Biochemist: The target is neocarzinostatin, and the binder is a nanobody. Both are numbered sequentially along the chains shown.
Target sequence: MPAIGIAAVATLGLTAAASAPAAAGPEMGLGAAPSVTVTPSADLVDGQVVTVRASGLRPSTVYHIGECAIVGADLPCNGAETVHVEATASGTLSTNLTVRLVYQGTLGPDGTPWGTVDCGKVPCGIGMFNDLGEGAGTDIFFK
Starting nanobody: QVQLQESGGGLVQPGGSLRLSCAASGTTGVLFYMGWYRQAPGKERELVASITSSGRTYYAESVEGRFTISRDNVKNTLYLQMNSLKPEDTAMYYCRDLITGSWGQGTQVTVSS
All structures and outcomes here are computed: we have predicted changes in binding, not measured ones. The first variant is T27R + Y58R. Thr27, in CDR1, hydrogen-bonds to the target's Arg58 and Glu134, while Tyr58, in CDR2, has no lasting contact. What happens?

Structural biologist: The predicted effect is close to neutral, so the parent stays as it was. The binder's Arg27 keeps only a backbone hydrogen bond to the target's Arg58, and its Arg58 now lies against the target's Ile70. Gains and losses may roughly cancel.

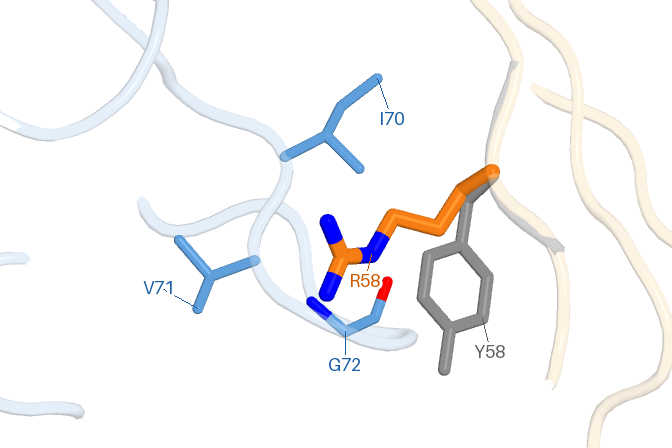
Y58R near the target's Ile70, Val71 and Gly72, with the old side chain in gray, the new one in orange and the target's residues in blue. Here and below, any dashes link polar atoms that lie close in one sampled model; some don't hold up in repeat predictions, and the text doesn't count them.

Biochemist: Next is Y33S + Y58R. Tyr33, in CDR1, only grazes the target's Val9, and Tyr58 is still without a lasting contact.

Structural biologist: This variant is a far poorer predicted binder, and the parent is kept. Ser33 just grazes Ile70, and the binder's Arg58 finds nothing stable. Y58R was also in the near-neutral pair, so suspicion falls on losing the large aromatic ring at 33, though no variant isolates that swap.

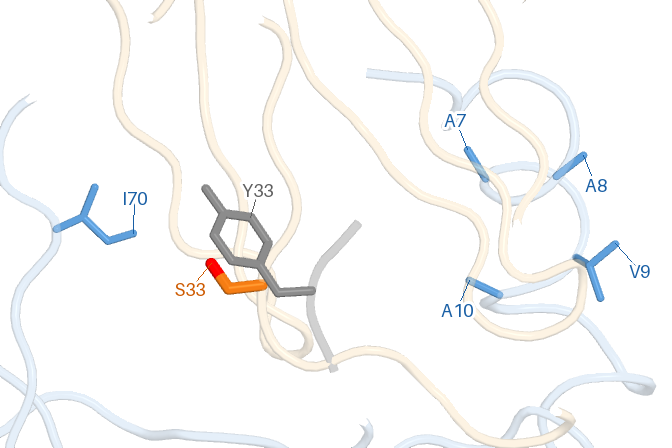
Y33S, shown with the target's Ala7, Ala8, Val9, Ala10 and Ile70.

Biochemist: Now two CDR1 swaps, T28D + F32L. Thr28 lightly meets Arg58 and Glu134. Phe32 rests against Gly135 and Ala136 and shares a backbone-to-backbone hydrogen bond with Gly133.

Structural biologist: The pair is expected to help, and both swaps go into the new parent. Asp28 forms a salt bridge with the target's Arg58, although it also sits near the like-charged Glu134. Leu32 keeps the backbone bond and adds contact with Phe129. Opposite charges meeting at Arg58 may contribute, but the two swaps can't be separated.

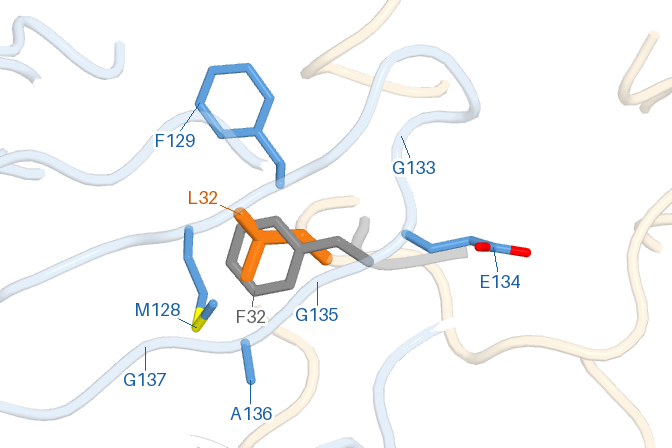
F32L beside the target's Met128, Phe129, Gly133, Glu134, Gly135, Ala136 and Gly137.

Biochemist: On that parent, Y33V + S53T. Tyr33 now hydrogen-bonds through its side chain to the backbone of Gly72 and lies against Leu75. Ser53, in CDR2, skims Gly135 and Ala136.

Structural biologist: The modelled interaction gets weaker, so neither swap is kept. Val33 has only a faint contact with Ile70, while Thr53 skims the same glycine-rich stretch as before. Valine is smaller than tyrosine and has no hydroxyl, which may explain the lost contacts at 33.

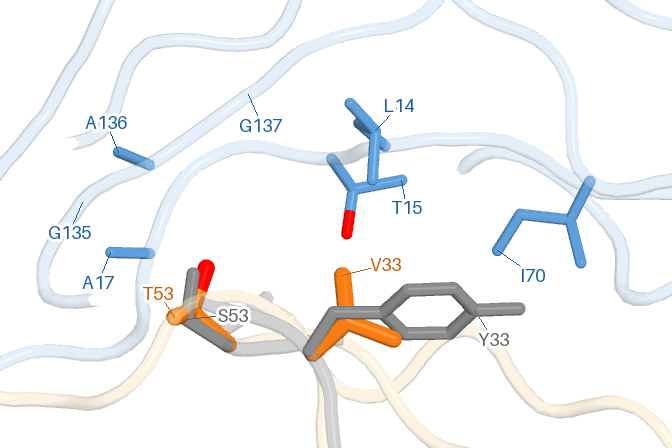
Y33V and S53T, with the target's Leu14, Thr15, Ala17, Ile70, Gly135, Ala136 and Gly137.

Biochemist: What about L32P + Y33F? Leu32 covers Phe129, Gly135 and Ala136 and holds the backbone bond to Gly133. Tyr33 has the Gly72 and Leu75 contacts just described.

Structural biologist: It is predicted to destabilize the complex badly, and the parent stands. Pro32 loses both Phe129 and the backbone bond. Phe33 still reaches Ile70 and Leu75 but can't replace the hydroxyl's hydrogen bond. Proline's rigid backbone is a plausible culprit, though the swaps were only tested together.

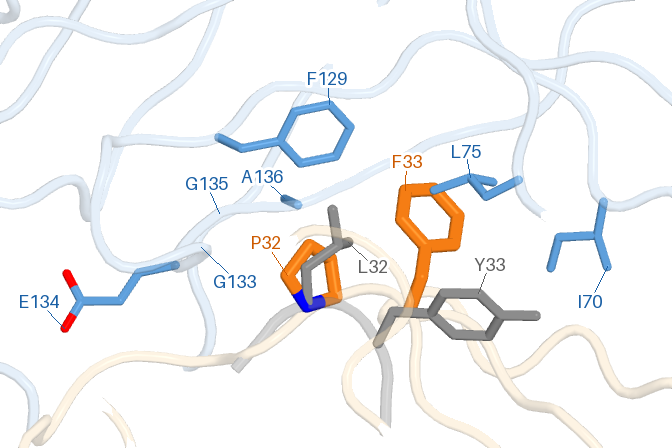
L32P and Y33F against the target's Ile70, Leu75, Phe129, Gly133, Glu134, Gly135 and Ala136.

Biochemist: Then L31Y + T100M. Leu31, in CDR1, presses on Gly133 and Glu134. Thr100, in CDR3, makes light contact with Asp131, Leu132 and Gly133.

Structural biologist: Predicted binding drops sharply, and the parent is unchanged. Tyr31 keeps Gly133 but loses Glu134, whereas Met100 settles more firmly against Asp131 and Gly133. Those contacts don't account for so large a fall.

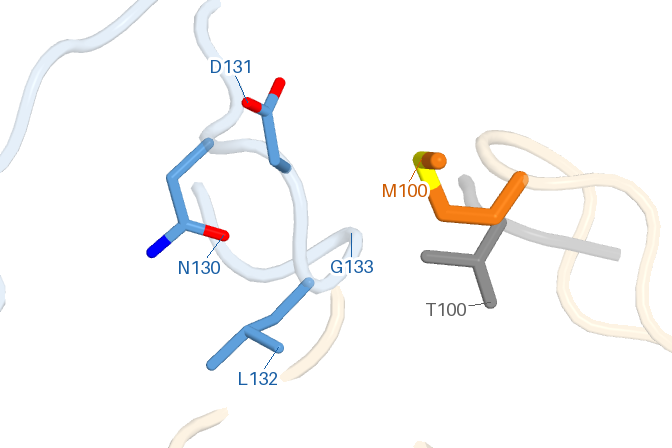
T100M with the target's Asn130, Asp131, Leu132 and Gly133.

Biochemist: T57N + I99N comes next. Thr57, in CDR2, has no stable contact, and Ile99, in CDR3, sits against Phe129 and Gly133.

Structural biologist: This is a poorer predicted binder, so the parent carries on. Asn99 touches the same two residues and even adds a side-chain hydrogen bond to the backbone of Gly133; Asn57 still touches nothing stable. Perhaps a polar group suits the ring of Phe129 less well than greasy isoleucine does.

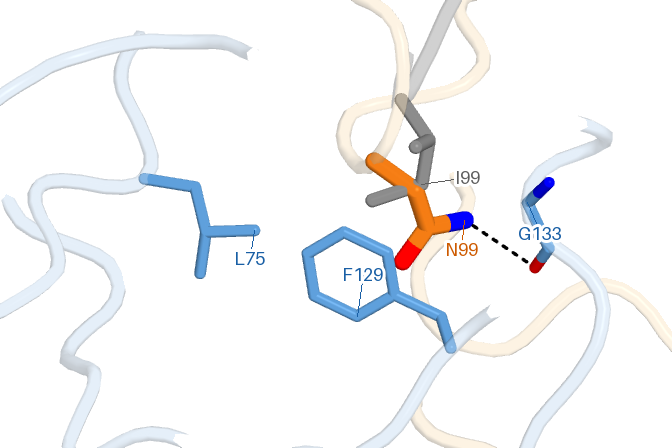
I99N near the target's Leu75, Phe129 and Gly133.

Biochemist: And G55P + Y58F, both in CDR2? Gly55 has no lasting contact, while Tyr58 now rests on Gly72.

Structural biologist: Little changes in the prediction, and the parent is retained. Phe58 rests on Gly72 just as tyrosine did, and Pro55 stays clear of the target. The hydroxyl at 58 is probably not doing much.

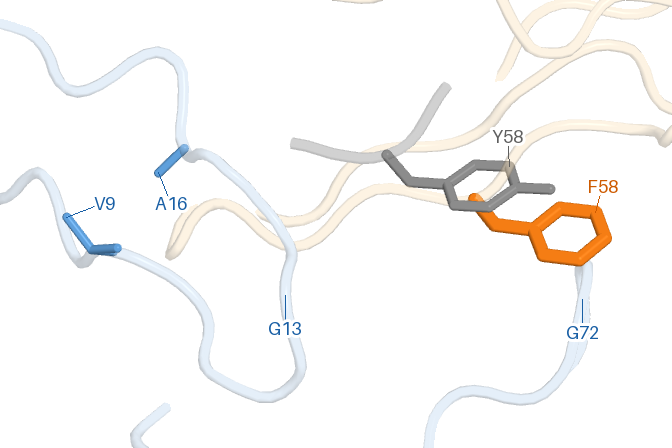
Y58F, drawn with the target's Val9, Gly13, Ala16 and Gly72.

Biochemist: Back to CDR1 with G29Y + L32H. Gly29 skims Arg58 and Glu134; Leu32 still covers Phe129, Gly135 and Ala136 and bonds to the backbone of Gly133.

Structural biologist: The pair is expected to hurt severely, and neither swap is adopted. The model gives no reliable placement, so there are no new contacts to interpret. Histidine is more polar than leucine, which may suit the surface around Phe129 and Ala136 poorly, but Tyr29 could share the blame.

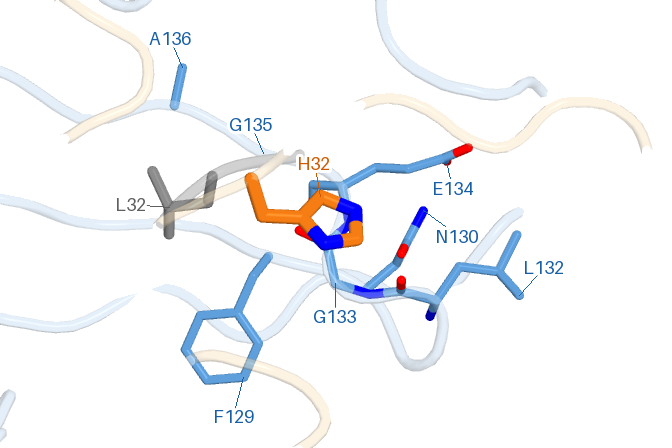
L32H laid onto the earlier design's pose, with the target's Phe129, Asn130, Leu132, Gly133, Glu134, Gly135 and Ala136.

Biochemist: Now L31I + Y33N. Leu31 presses on Gly133 and Glu134, and Tyr33 has its Leu75 contact and its hydrogen bond to Gly72.

Structural biologist: The modelled interaction becomes much weaker, and the parent remains. Ile31 has only slight contact with Gly133 and Glu134, and Asn33 has none that lasts. Asparagine is small and polar, so it probably can't replace tyrosine's contact with Leu75.

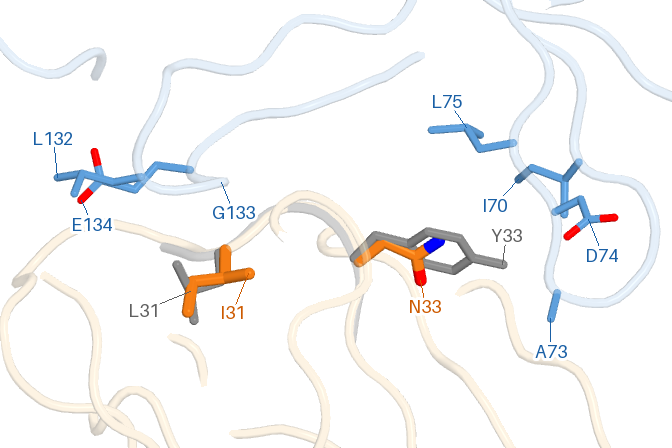
Y33N and L31I around the target's Ile70, Ala73, Asp74, Leu75, Leu132, Gly133 and Glu134.

Biochemist: Let's turn to G29F + S53D. Gly29 and Ser53 both make only slight contacts, the first with Arg58 and Glu134, the second with Gly135 and Ala136.

Structural biologist: This is a better predicted binder, and both swaps join the parent. Phe29 lies across Leu57, Arg58 and Glu134. Asp53 meets Ala136, and its side chain hydrogen-bonds to the backbone of Gly137. The salt bridge from Asp28 to Arg58 disappears, so the new contacts presumably outweigh it.

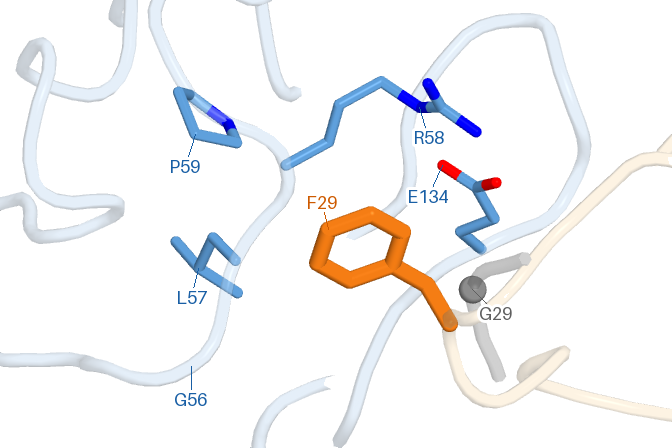
G29F beside the target's Gly56, Leu57, Arg58, Pro59 and Glu134.

Biochemist: With that parent, Y33Q + D53L. Tyr33 lies against Leu75, and Asp53 has the Ala136 and Gly137 contacts.

Structural biologist: The predicted effect is strongly negative, so the parent holds. Again the model can't place the variant reliably. Leucine has no polar group to hydrogen-bond with Gly137, and glutamine lacks an aromatic ring; either loss could matter.

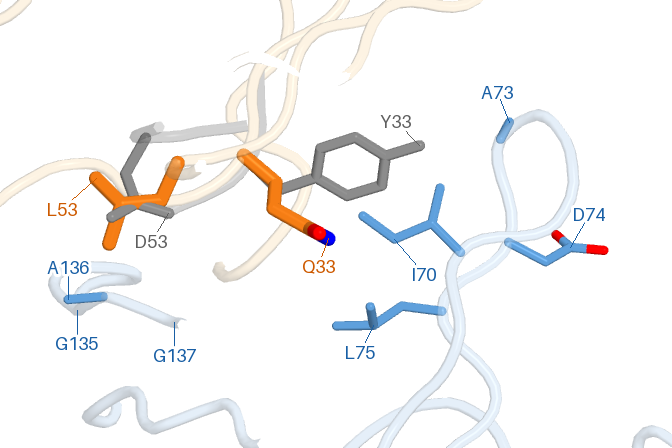
D53L and Y33Q laid onto the earlier design's pose, with the target's Ile70, Ala73, Asp74, Leu75, Gly135, Ala136 and Gly137.

Biochemist: F29G + V30I puts glycine back at 29. Phe29 covers Leu57, Arg58 and Glu134; Val30 touches Pro34 and shares a backbone-to-backbone hydrogen bond with Gly135.

Structural biologist: It is predicted to weaken the complex, and the parent keeps Phe29 and Val30. Gly29 retains only a backbone hydrogen bond to Glu134. Ile30 shifts to Ala33 and keeps its bond to Gly135. The Asp28 salt bridge returns, but Asp53 loses its contacts. Losing the phenylalanine's broad surface is a likely factor.

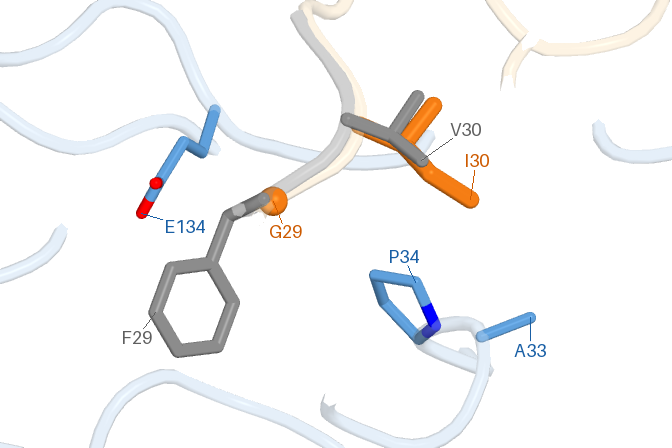
V30I and F29G near the target's Ala33, Pro34 and Glu134.

Biochemist: What if position 29 is charged, in F29D + L31M? Phe29 has the same three partners, and Leu31 leans on Glu134.

Structural biologist: Predicted binding is worse again, and the parent is unaltered. Asp29 touches Pro34 and Glu134, while Met31 reaches both Gly133 and Glu134. Asp29 brings negative charge close to Glu134, a probable penalty, even though the Asp28 salt bridge reappears.

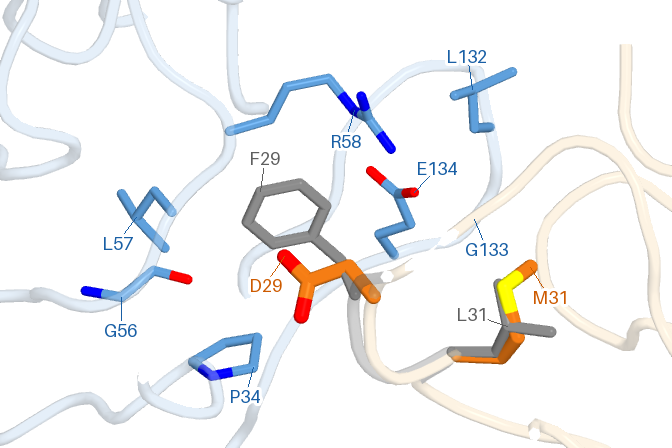
F29D and L31M, with the target's Pro34, Gly56, Leu57, Arg58, Leu132, Gly133 and Glu134.

Biochemist: Next, L32F + L98R. Leu32 covers Phe129, Gly135 and Ala136 and bonds to the backbone of Gly133. Leu98, in CDR3, has no stable partner.

Structural biologist: The pair is predicted to stabilize the complex, and both swaps enter the parent. Phe32 reproduces leucine's contacts, and Arg98 gains a side-chain hydrogen bond to the backbone of Ala73. That new polar contact may help, but the swaps weren't separated.

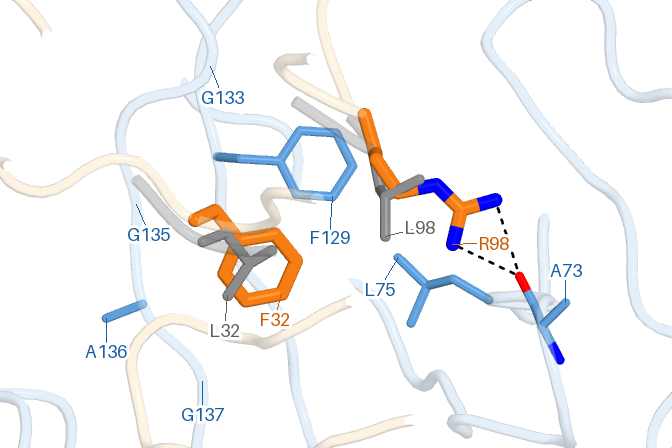
L32F and L98R around the target's Ala73, Leu75, Phe129, Gly133, Gly135, Ala136 and Gly137.

Biochemist: And L31I + R56L? Leu31 leans on Glu134. Arg56, in CDR2, touches Pro123 and forms a salt bridge with Asp139.

Structural biologist: This is a far poorer predicted binder, so the parent is kept. The variant has no trustworthy pose. Leucine is uncharged and can't keep the salt bridge to Asp139, a reasonable suspect, though Ile31 changed too.

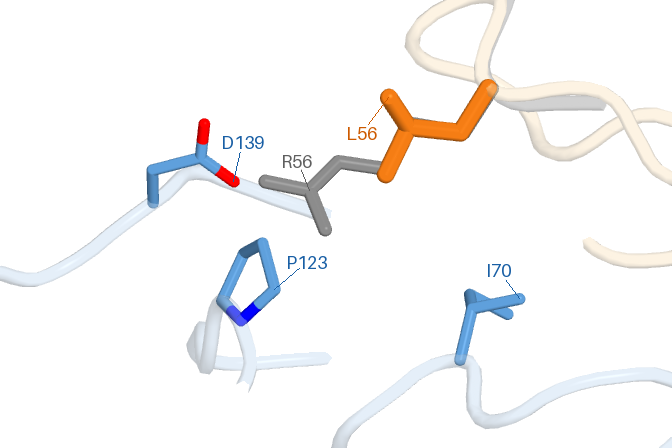
R56L laid onto the earlier design's pose, with the target's Ile70, Pro123 and Asp139.

Biochemist: So which design comes out ahead, and what does it carry?

Structural biologist: The current parent is the best predicted binder, with a large modelled gain over the start. It carries T28D, G29F, S53D and L98R; position 32 is phenylalanine again, as it was at the beginning.
Final nanobody: QVQLQESGGGLVQPGGSLRLSCAASGTDFVLFYMGWYRQAPGKERELVASITDSGRTYYAESVEGRFTISRDNVKNTLYLQMNSLKPEDTAMYYCRDRITGSWGQGTQVTVSS

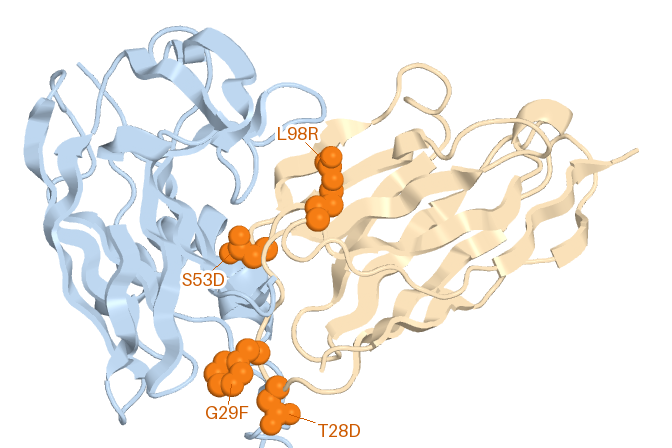
The whole final complex, with the target in pale blue, the binder in pale orange and the side chains that differ from the start as orange spheres.

Biochemist: What does this target want from a binder?

Structural biologist: The predictions favor a mostly greasy CDR1 with polar anchors around it. At 29, phenylalanine over Leu57, Arg58 and Glu134 looks better than glycine or aspartate. At 32, leucine and phenylalanine both serve against Phe129, Gly135 and Ala136, while the pairs with proline or histidine fare badly. Keep Tyr33 near Ile70 and Leu75: every pair replacing it is predicted to be worse. Leu31 also looks worth keeping, since no pair that changes it helps.

Biochemist: And the polar positions?

Structural biologist: Asp53 suits the backbone of Gly137, Arg56 suits Asp139, and Arg98 suits the backbone of Ala73. Asp28 is less clear: it arrived in a helpful pair, but its salt bridge to Arg58 is absent from the final model. Ile99 seems to suit Phe129 better than asparagine does. Position 58 tolerates phenylalanine. Avoid extra negative charge beside Glu134 at 29, and small or purely polar side chains at 33. Most swaps were tested in pairs, so these are leanings, not proofs.